How does a protein grip a surface where acidic side chains, which are costly to pull out of water, lie beside greasy ones? That is the problem at this site on NirD, the small subunit of a Streptomycetaceae nitrite reductase. Every structure and every verdict on binding here comes from prediction, not measurement.

Target: MHRTERARTVELGTPDGHWIAVCDALELEPDSGTAVLLPGGDQAAVFRTAAGELLAVGNRDPFADAWAIADGITGSVDGTPTVSSPLHKRLFDLRTGACLDDPSRTLPTWPVRLHPAA

Starting nanobody: EVQLVESGGGLVQPGGSLRLSCAASGFPVSSYRMSWVRQAPGKGLEWIGRIRKDGRPRYNPSLKSLVTISRDNSKNTLYLQMNSLRAEDTATYYCARRGDSDSSSSDGLDIWGQGTTVTVSS

Here is the predicted structure of the unmutated complex.
């Protein structure tokens, strides 16, 4: 073991109140997203912000119809964590999933936690 | 002049393997995050994976078991190894450079090759 504690797992919350394990916390990258598989073949992009906040949005870029959000460039606008798609440069709010330039286009979001909790 | 040129596409049988190359000029491939992207006829773009400056790859999890991205810095070239090819892998395959700019870090993939076409057919 790399520590005396068990490794922690990233979990996403479902609308019905259950939590699903999607990756080890050690797979999270500091400056980009981590793409994870969901039941049914969909994908989420999981981010850890510089402040340590865990956020998850859909990995499919609705403008380019591509699985690209996890490869996007992270940043912030007025304290709001963002990601841009690598394919068209539009920014998405990581908390709400909304595109900043076109709020009618929104990525799905999920609650994220580490399990077990620190 | 900054340029990416893909090669190695062609016709392959189902279940076959193919290695694509992406030759870069005008910049070192080791200084940028580099990506492979594909587009099947009539479909949107599908991100395949990236290789970071330190050489560690990341993949689209739906493709992870089928692909390997590598880099040869002495030849300034990226590679995409594809195995167990199926008809749905028929596409034009692009390599692209991820921009690394202070003021335009949101630019994403800034330099693209022309692409190389892979056709998987019996």
């Amino acid at each position: 073991m790399h520590r005396t504690e068990r490794a922690r797992t990233v979990e996403l919350g479902t609308p019905d109140g259950h939590w699903i394990a999607v990756c080890d916390a050690l797979e999270l990258e500091p400056d980009s997203g981590t793409a994870v598989l969901l039941p049914g073949g969909d994908q989420a992009a999981v981010f850890r912000t510089a402040a340590g906040e865990l956020l998850a949005v859909g990995n499919r870029d609705p403008f380019a119809d591509a699985w690209a959000i996890a490869d996007g460039i992270t940043g912030s606008v007025d304290g709001t964590p963002t990601v841009s798609s690598p394919l068209h440069k539009r920014l998405f709010d990581l908390r709400t999933g909304a595109c900043l330039d076109d709020p009618s286009r929104t990525l799905p979001t999920w609650p994220v936690r580490l399990h077990p909790a620190a | 002049e900054v340029q990416l040129v893909e090669s190695g596409g062609g016709l392959v049988q189902p279940g076959g393997s193919l290695r694509l190359s992406c030759a870069a000029s005008g910049f070192p491939v080791s200084s940028y995050r580099m990506s492979w992207v594909r587009q099947a006829p009539g479909k949107g773009l599908e991100w395949i994976g990236r290789i970071r400056k330190d050489g560690r790859p990341r993949y689209n999890p739906s493709l992870k078991s089928l692909v390997t991205i590598s880099r040869d810095n002495s030849k300034n070239t990226l590679y995409l190894q594809m195995n167990s090819l199926r008809a749905e892998d028929t596409a034009t395959y692009y390599c692209a450079r991820r921009g690394d700019s202070d003021s335009s870090s949101s630019d994403g993939l800034d330099i693209w090759g022309q692409g190389t076409t892979v056709t998987v057919s019996s």

Numbering is sequential along each chain, not an antibody scheme. Arginines in the binder's CDR2 and CDR3 loops face NirD's Glu29 and Asp71, CDR3 also meets NirD's Ile73, Pro86 and Leu87, and the framework adds contacts of its own. Every swap is made in the binder, starting from the parent, meaning the best design so far.

## Design 1

Arg52Ser removes a CDR2 salt bridge to NirD's Glu29. In CDR3, Arg98Gln replaces a residue that bridges to NirD's Asp71 and rests on Ile73, and Ser106Gly trims a marginal contact. Adding these swaps should make binding weaker. No reliable pose emerges, so blaming the loss of two positive charges at an acidic site is only an inference.

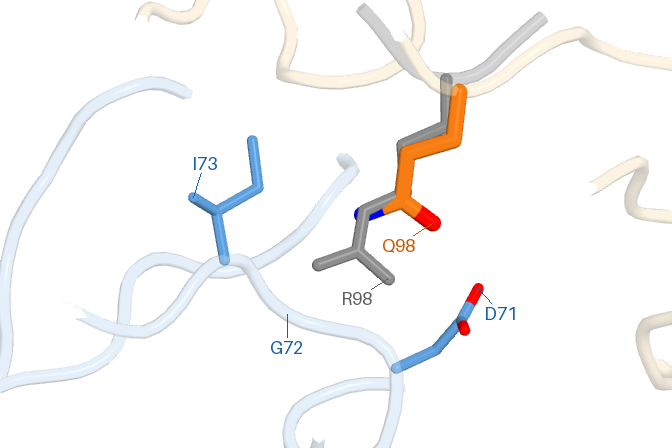
Arg98Gln near NirD's Asp71, Gly72 and Ile73, with the old side chain gray, the new one orange and target residues blue. These views use one predicted model apiece and draw its polar contacts as dashes; only those that persist from model to model count as bonds in the text.

## Design 2

Arg50His replaces the CDR2 residue bridging to both Glu29 and Asp71 of NirD. With it come Arg98Phe and, where CDR3 leans on NirD's Leu87, Leu109Ile. In the prediction, this mutant looks like a step backward. Its placement is uncertain, but a short, mostly neutral histidine probably cannot serve both carboxylates.

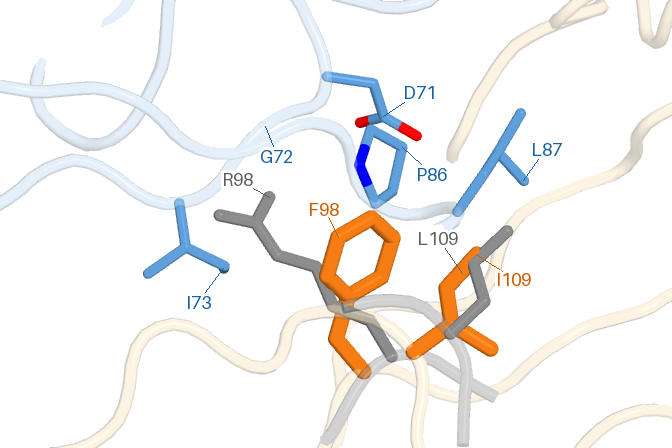
Arg98Phe and Leu109Ile near NirD's Asp71, Ile73, Pro86 and Leu87.

## Design 3

Arg58Lys changes another CDR2 partner of NirD's Glu29. Arg33Phe in CDR1 and Gly108Leu in CDR3 replace residues that graze NirD's Asp31 and Pro86, respectively. Given these swaps, the model expects essentially unaltered binding. Lys58 hydrogen-bonds to the backbone of NirD's Glu27, Leu108 settles against NirD's Pro86, His88 and Lys89, and Phe33 finds no lasting partner. These gains may offset the salt bridge lost at position 58, and the parent stays.

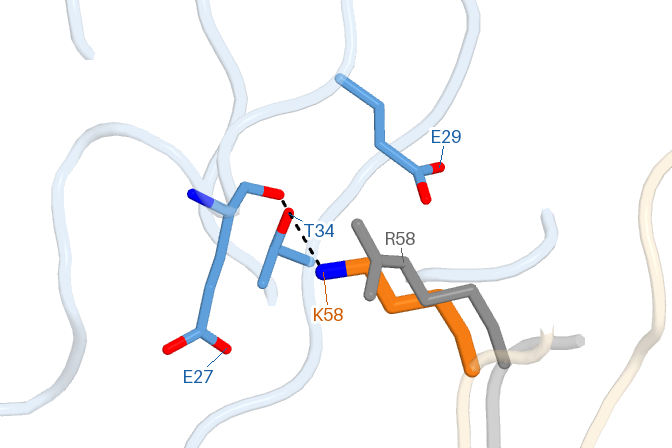
Arg58Lys near NirD's Glu27, Glu29 and Thr34.

## Design 4

Arg52Asp and Arg98Asp reverse the charges facing NirD's Glu29 and Asp71, while Arg33Leu and Gly99Ala alter glancing contacts. This variant's predicted binding is weaker than the parent's. It has no dependable pose, though repulsion between the new carboxylates and the target's is a likely cause.

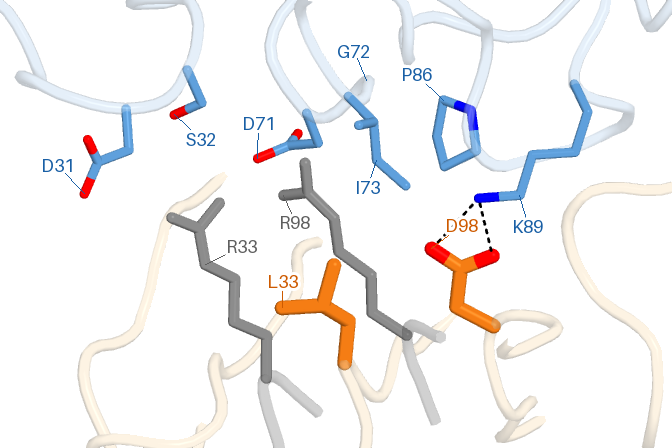
Arg98Asp and Arg33Leu near NirD's Asp31, Ser32, Asp71 and Ile73.

## Design 5

CDR3 takes Arg98Leu, Gly99Glu, Ser105Val and Ser106Trp. Of the old residues, only Arg98, paired with NirD's Asp71, makes substantial contact. The computed interface is likely on par with the parent's, so nothing is kept. Leu98 lies against NirD's Ile73 and Pro86, and Trp106 against its Lys89. Nonpolar packing can apparently stand in for the salt bridge at position 98.

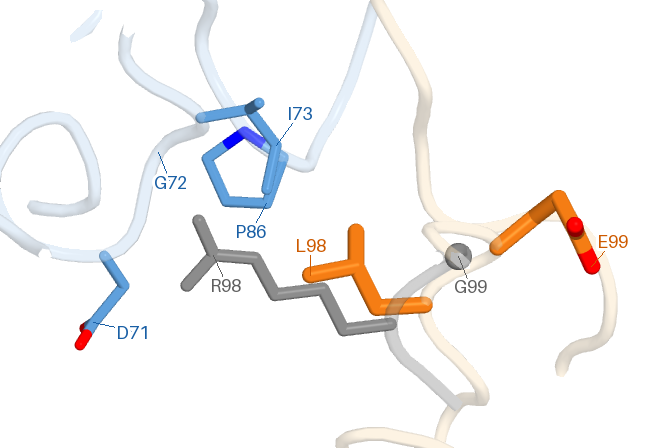
Arg98Leu and Gly99Glu near NirD's Asp71, Ile73 and Pro86.

## Design 6

Arg33Asn and Ser35Asn change CDR1 residues that brush NirD's Asp31 and Asp71, respectively, and Arg98His replaces a charged partner of the latter. From the model, it seems this variant binds less strongly than the parent. The pose is unresolved, but histidine may supply neither arginine's charge nor leucine's packing.

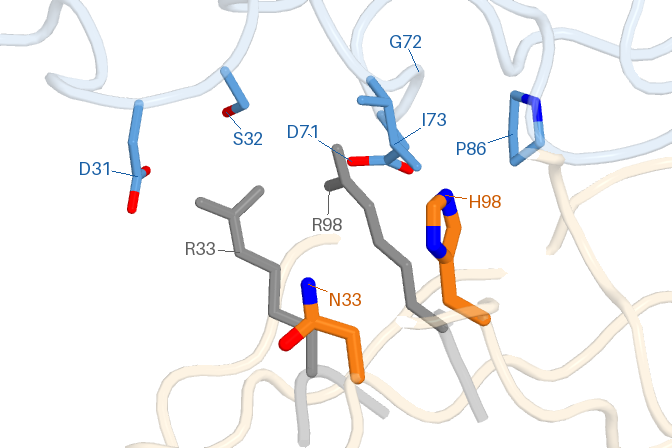
Arg98His and Arg33Asn near NirD's Asp31, Ser32, Asp71 and Ile73.

## Design 7

Arg58Gln and Arg98Gln neutralize partners of NirD's Glu29 and Asp71, and Leu109Phe enlarges the side chain on its Leu87. Together they are expected to weaken binding. No trustworthy pose shows why, though two salt bridges are presumably lost with too little in return.

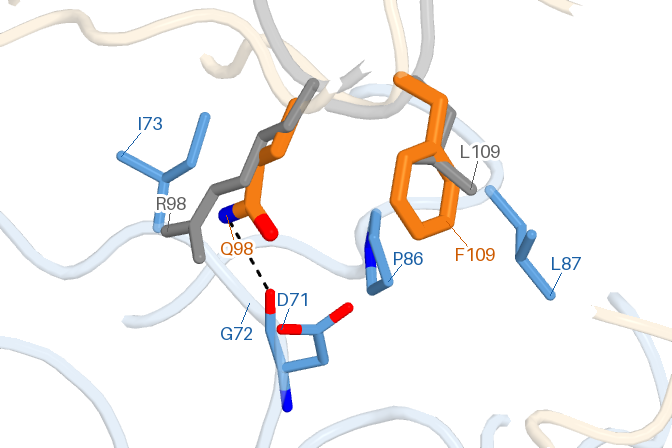
Arg98Gln and Leu109Phe near NirD's Asp71, Ile73, Pro86 and Leu87.

## Design 8

Arg50Tyr puts a ring in place of the link between NirD's Glu29 and Asp71, while Arg33Thr and Gly99Ile change faint contacts. As modelled, this mutant looks like a setback. Its contacts cannot be assigned, but tyrosine's inability to balance either negative charge is a plausible reason.

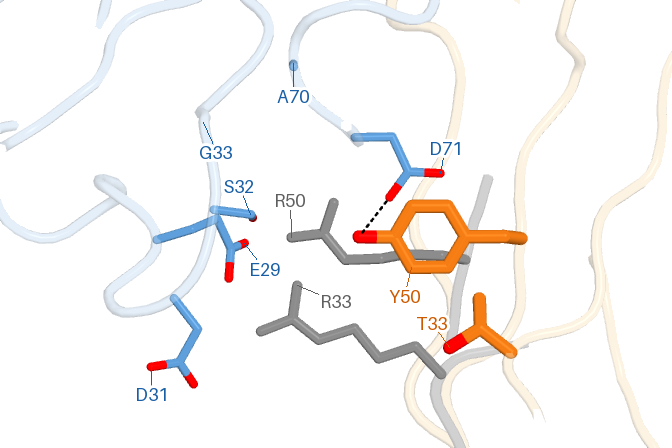
Arg50Tyr and Arg33Thr near NirD's Glu29, Asp31, Ser32 and Asp71.

## Design 9

Arg58Lys and Leu109Phe change the residues on NirD's Glu29 and Leu87, while Pro57Ala and Ser106Gly affect little or no contact. The model expects about the same binding, and the parent stays. Lys58 keeps the salt bridge, and Phe109 keeps a backbone hydrogen bond to NirD's Pro86 while covering that proline and Leu87. Both positions seem to accept similar chemistry.

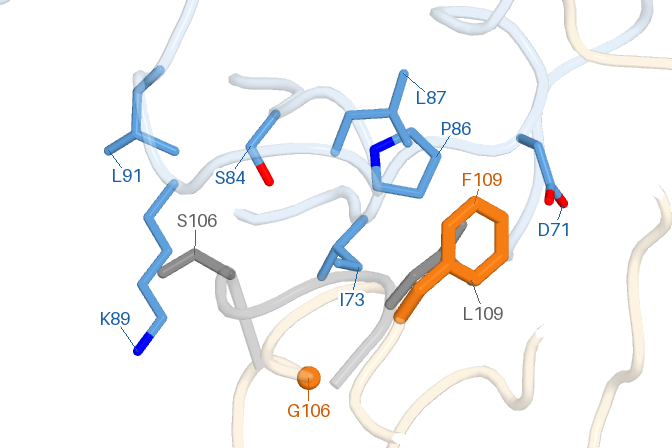
Leu109Phe and Ser106Gly near NirD's Ile73, Pro86, Leu87 and Lys89.

## Design 10

Ser35Glu places an acid beside NirD's Asp71, and Arg50Gln and Arg58Trp replace two partners of its Glu29. Computed binding falls below the parent's. No pose is convincing, but adding a negative charge while removing two positive ones probably suits this acidic patch poorly.

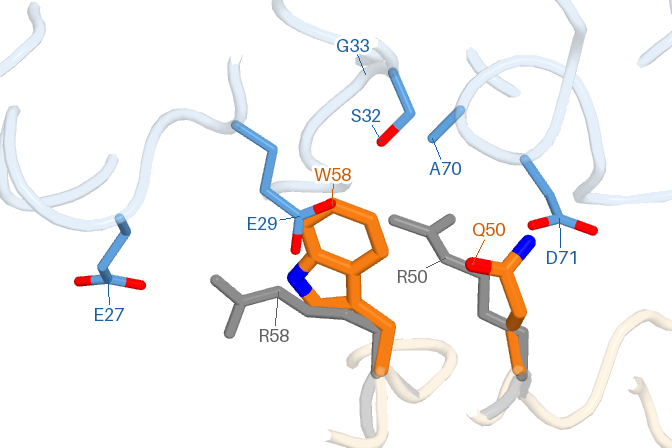
Arg58Trp and Arg50Gln, laid onto the parent's pose, near NirD's Glu27, Glu29 and Asp71.

## Design 11

Arg52Gly gives up a salt bridge to NirD's Glu29, and Ser106Gly and Asp107Gly strip side chains near its Lys89. Leu109Tyr changes the residue on NirD's Leu87. The predicted interface is far better than the parent's, and this design becomes the new parent.

Tyr109 keeps the backbone bond to NirD's Pro86, covers Pro86 and Leu87, and adds a hydrogen bond to Asp71. The binder's Arg50 gains bonds to the backbone of NirD's Gly33 and Ala70. Since the design with Phe109 and Lys58 only matched the start, tyrosine's hydroxyl is an attractive explanation. However, the glycines may also help by letting the loops settle and removing an acid, and no swap is tested alone.

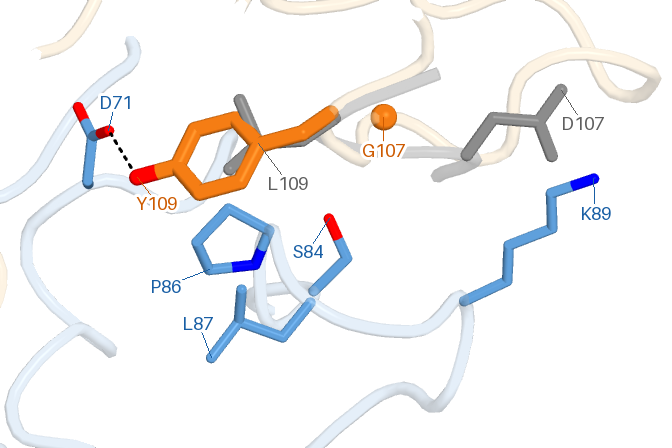
Leu109Tyr and Asp107Gly near NirD's Asp71, Pro86, Leu87 and Lys89.

## Design 12

The swaps are Arg33His, Ser35His and Ser104Asp. In the new parent, Arg33 bonds to NirD's Asp31 and Ser32, Ser35 hydrogen-bonds to its Asp71, and Ser104 has no regular partner. It seems from the prediction that this variant binds far less strongly. The pose is uncertain, but the histidine rings may fit CDR1's polar contacts badly.

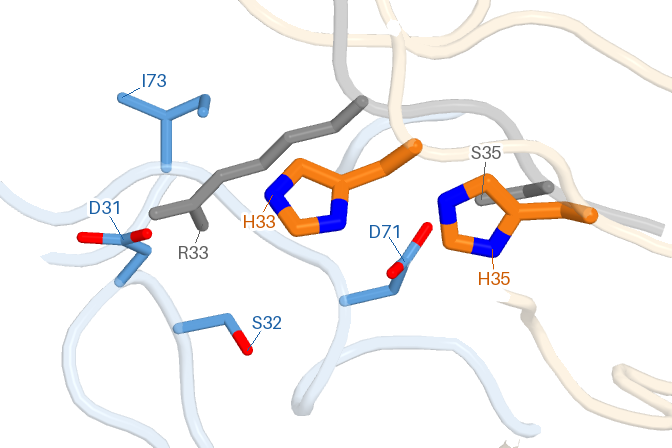
Arg33His and Ser35His near NirD's Asp31, Ser32 and Asp71.

## Design 13

Arg50Ser and Tyr109Ile replace two partners of NirD's Asp71, while Ser104Tyr and Gly107Tyr add rings where CDR3 makes little contact. These swaps should make binding much weaker. The model settles on no pose, plausibly because neither replacement can reproduce the bonds to that aspartate.

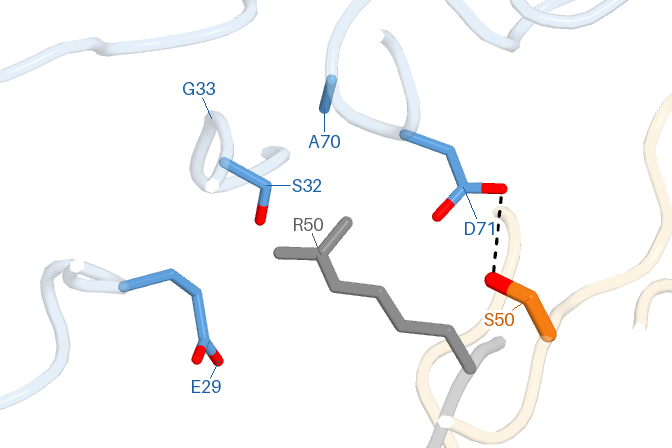
Arg50Ser near NirD's Glu29, Gly33, Ala70 and Asp71.

## Design 14

Arg50Thr, Arg98Asn and Tyr109Phe change three residues bonded to NirD's Asp71, and Gly108Glu adds an acid near its Pro86. In the model, this mutant looks like a long step backward. A dismantled polar network is the likely cause, but with four swaps and no firm pose, the hydroxyl's share remains unknown.

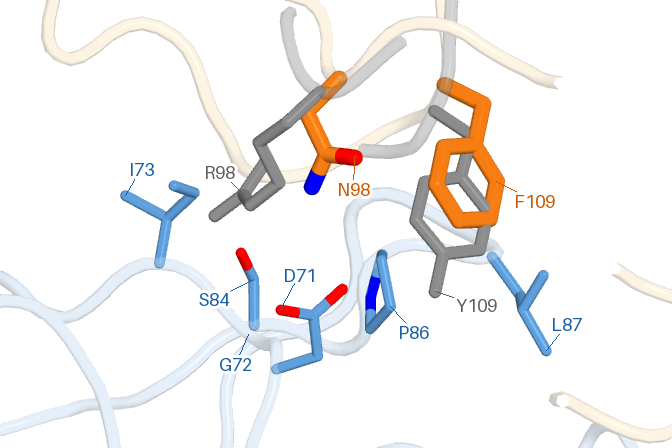
Tyr109Phe and Arg98Asn near NirD's Asp71, Ile73, Pro86 and Leu87.

## Design 15

Arg50Lys keeps the charge between NirD's Glu29 and Asp71, Arg33Tyr replaces the partner of its Asp31, and Gly108Arg adds a side chain by its Pro86. The model expects greatly diminished binding.

Lys50 still pairs with NirD's Asp71 but loses Glu29 and both backbone bonds, suggesting that arginine's broad, many-donor head matters beyond its charge. Tyr33 only skims NirD's Asp31, and Arg108 gains packing but brings a like charge close to NirD's Lys89.

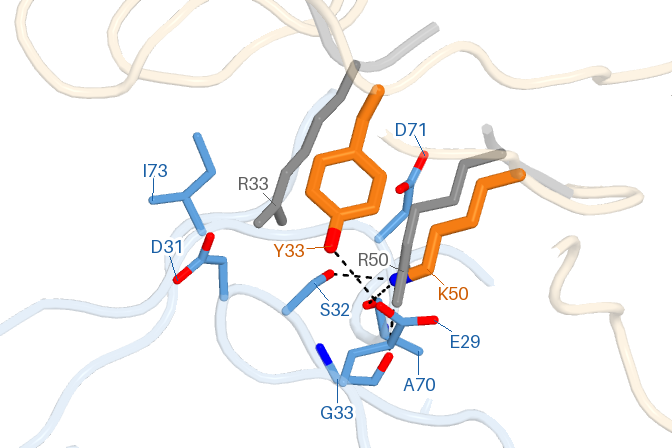
Arg50Lys and Arg33Tyr near NirD's Glu29, Asp31, Ser32 and Asp71.

## Design 16

Ser35Asn alters a hydrogen-bond partner of NirD's Asp71, while Ser104Tyr, Ser105Phe and Gly106Arg enlarge a loosely engaged stretch of CDR3. Predicted binding is far weaker than the parent's. Asn35 and the framework's Trp47 both lack the bonds to that aspartate, although Arg33 gains a salt bridge to it. The bulky CDR3 residues find almost nothing to hold, so they probably cannot repay the disturbance.

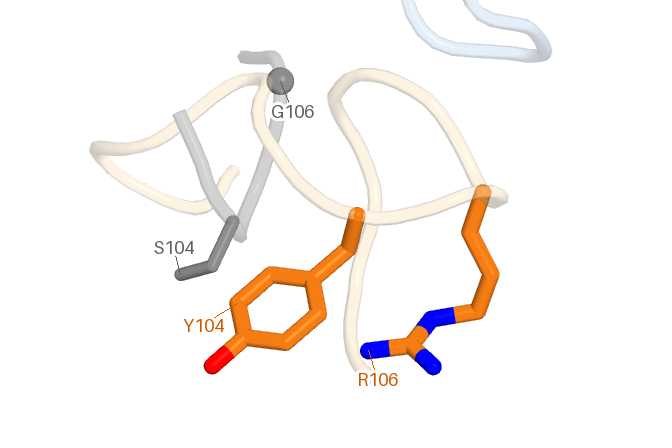
Gly106Arg and Ser104Tyr, with the parent laid onto the new pose and no target residue close enough to draw.

## Design 17

CDR3 takes Arg98Leu, Gly99Pro and Asp102Ile. In the parent, Arg98 bonds to the backbone of NirD's Asp71 and rests on Ile73, which Gly99 grazes, while Asp102 has no stable contact. The computed interface is likely better, and this design becomes the parent.

All three new side chains gather on NirD's Ile73, and Gly107 gains a backbone hydrogen bond to NirD's Ser84, though Arg33 loses its salt bridge. Arg98 no longer forms a salt bridge in the parent, so trading it for a nonpolar cluster may cost little. Proline may also stiffen the loop.

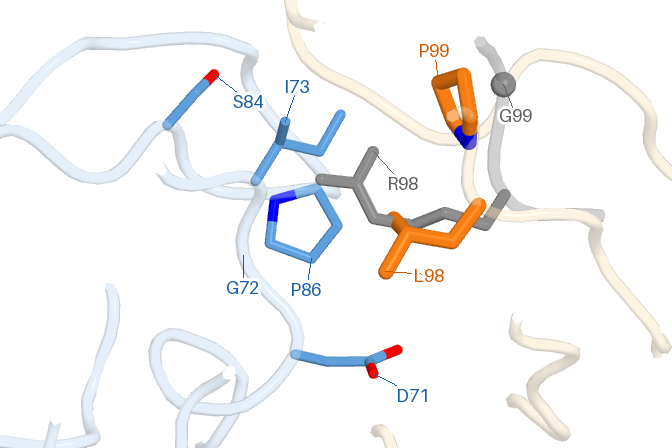
Arg98Leu and Gly99Pro near NirD's Asp71, Ile73 and Ser84.

## Design 18

Arg50Gln neutralizes the link between NirD's Glu29 and Asp71, Arg56Lys changes a faint CDR2 contact, and Pro99Trp enlarges a residue on NirD's Ile73. As computed, this variant seems to bind far less strongly. Gln50 makes only a hydrogen bond to NirD's Asp71, Trp99 scarcely reaches the isoleucine, and Arg33 loses its hydrogen bonds. Both the polar and nonpolar patches appear to suffer.

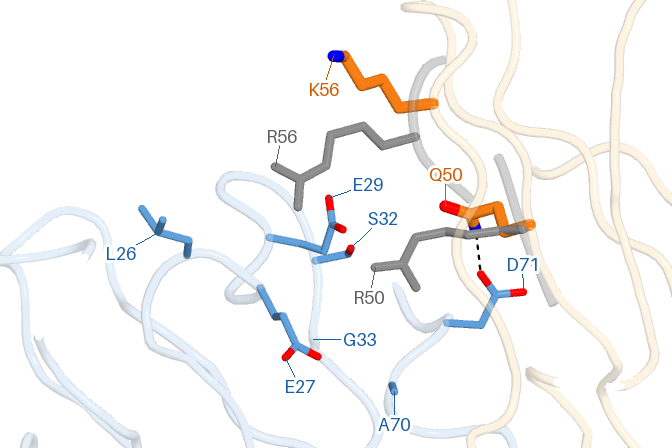
Arg50Gln and Arg56Lys near NirD's Leu26, Glu27, Glu29 and Asp71.

## Design 19

Ser35Asp and Tyr109His replace hydrogen-bond partners of NirD's Asp71, Arg33Asn replaces the partner of its Asp31 and Ser32, and Gly106Ile adds bulk near its Ser84. These swaps are expected to weaken binding greatly. No clear pose results, but an acid facing the target's aspartate is a likely liability.

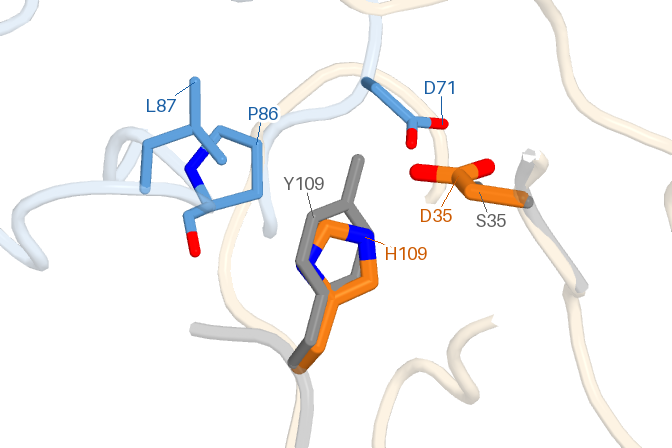
Tyr109His and Ser35Asp, laid onto the parent's pose, near NirD's Asp71, Pro86 and Leu87.

## What the predictions favor

Design 17 is the best overall, with predicted binding far better than the start. It carries Arg52Gly, Ser106Gly, Asp107Gly and Leu109Tyr from design 11, plus Arg98Leu, Gly99Pro and Asp102Ile.

Final nanobody: EVQLVESGGGLVQPGGSLRLSCAASGFPVSSYRMSWVRQAPGKGLEWIGRIGKDGRPRYNPSLKSLVTISRDNSKNTLYLQMNSLRAEDTATYYCARLPDSISSSGGGYDIWGQGTTVTVSS

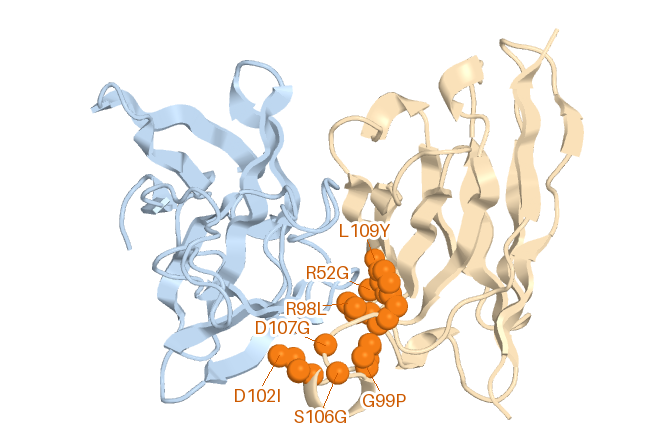
The final complex, with NirD pale blue, the binder pale orange and side chains that differ from the start as orange spheres.

At the acidic patch, the predictions favor well-placed hydrogen-bond donors. The binder's Arg50 spans NirD's Glu29 and Asp71, and every design replacing it fares worse, though always alongside other swaps. Binder residues Ser35, Trp47 and Tyr109 complete the bonds around that aspartate. Arginine or lysine suits position 58, and Arg33 holds NirD's Asp31 and Ser32.

At the greasy patch, they favor nonpolar side chains at binder positions 98, 99 and 102 around NirD's Ile73, with Tyr109 over its Pro86 and Leu87 and glycines in the loop between. The unvaried framework also contributes: Leu45 and Trp112 meet NirD's Leu87, and residues 60 to 62 meet its Gln43.

They argue against shortening or neutralizing Arg50, enlarging Ser35, facing NirD's acids with more acids, and placing a positive charge beside its Lys89.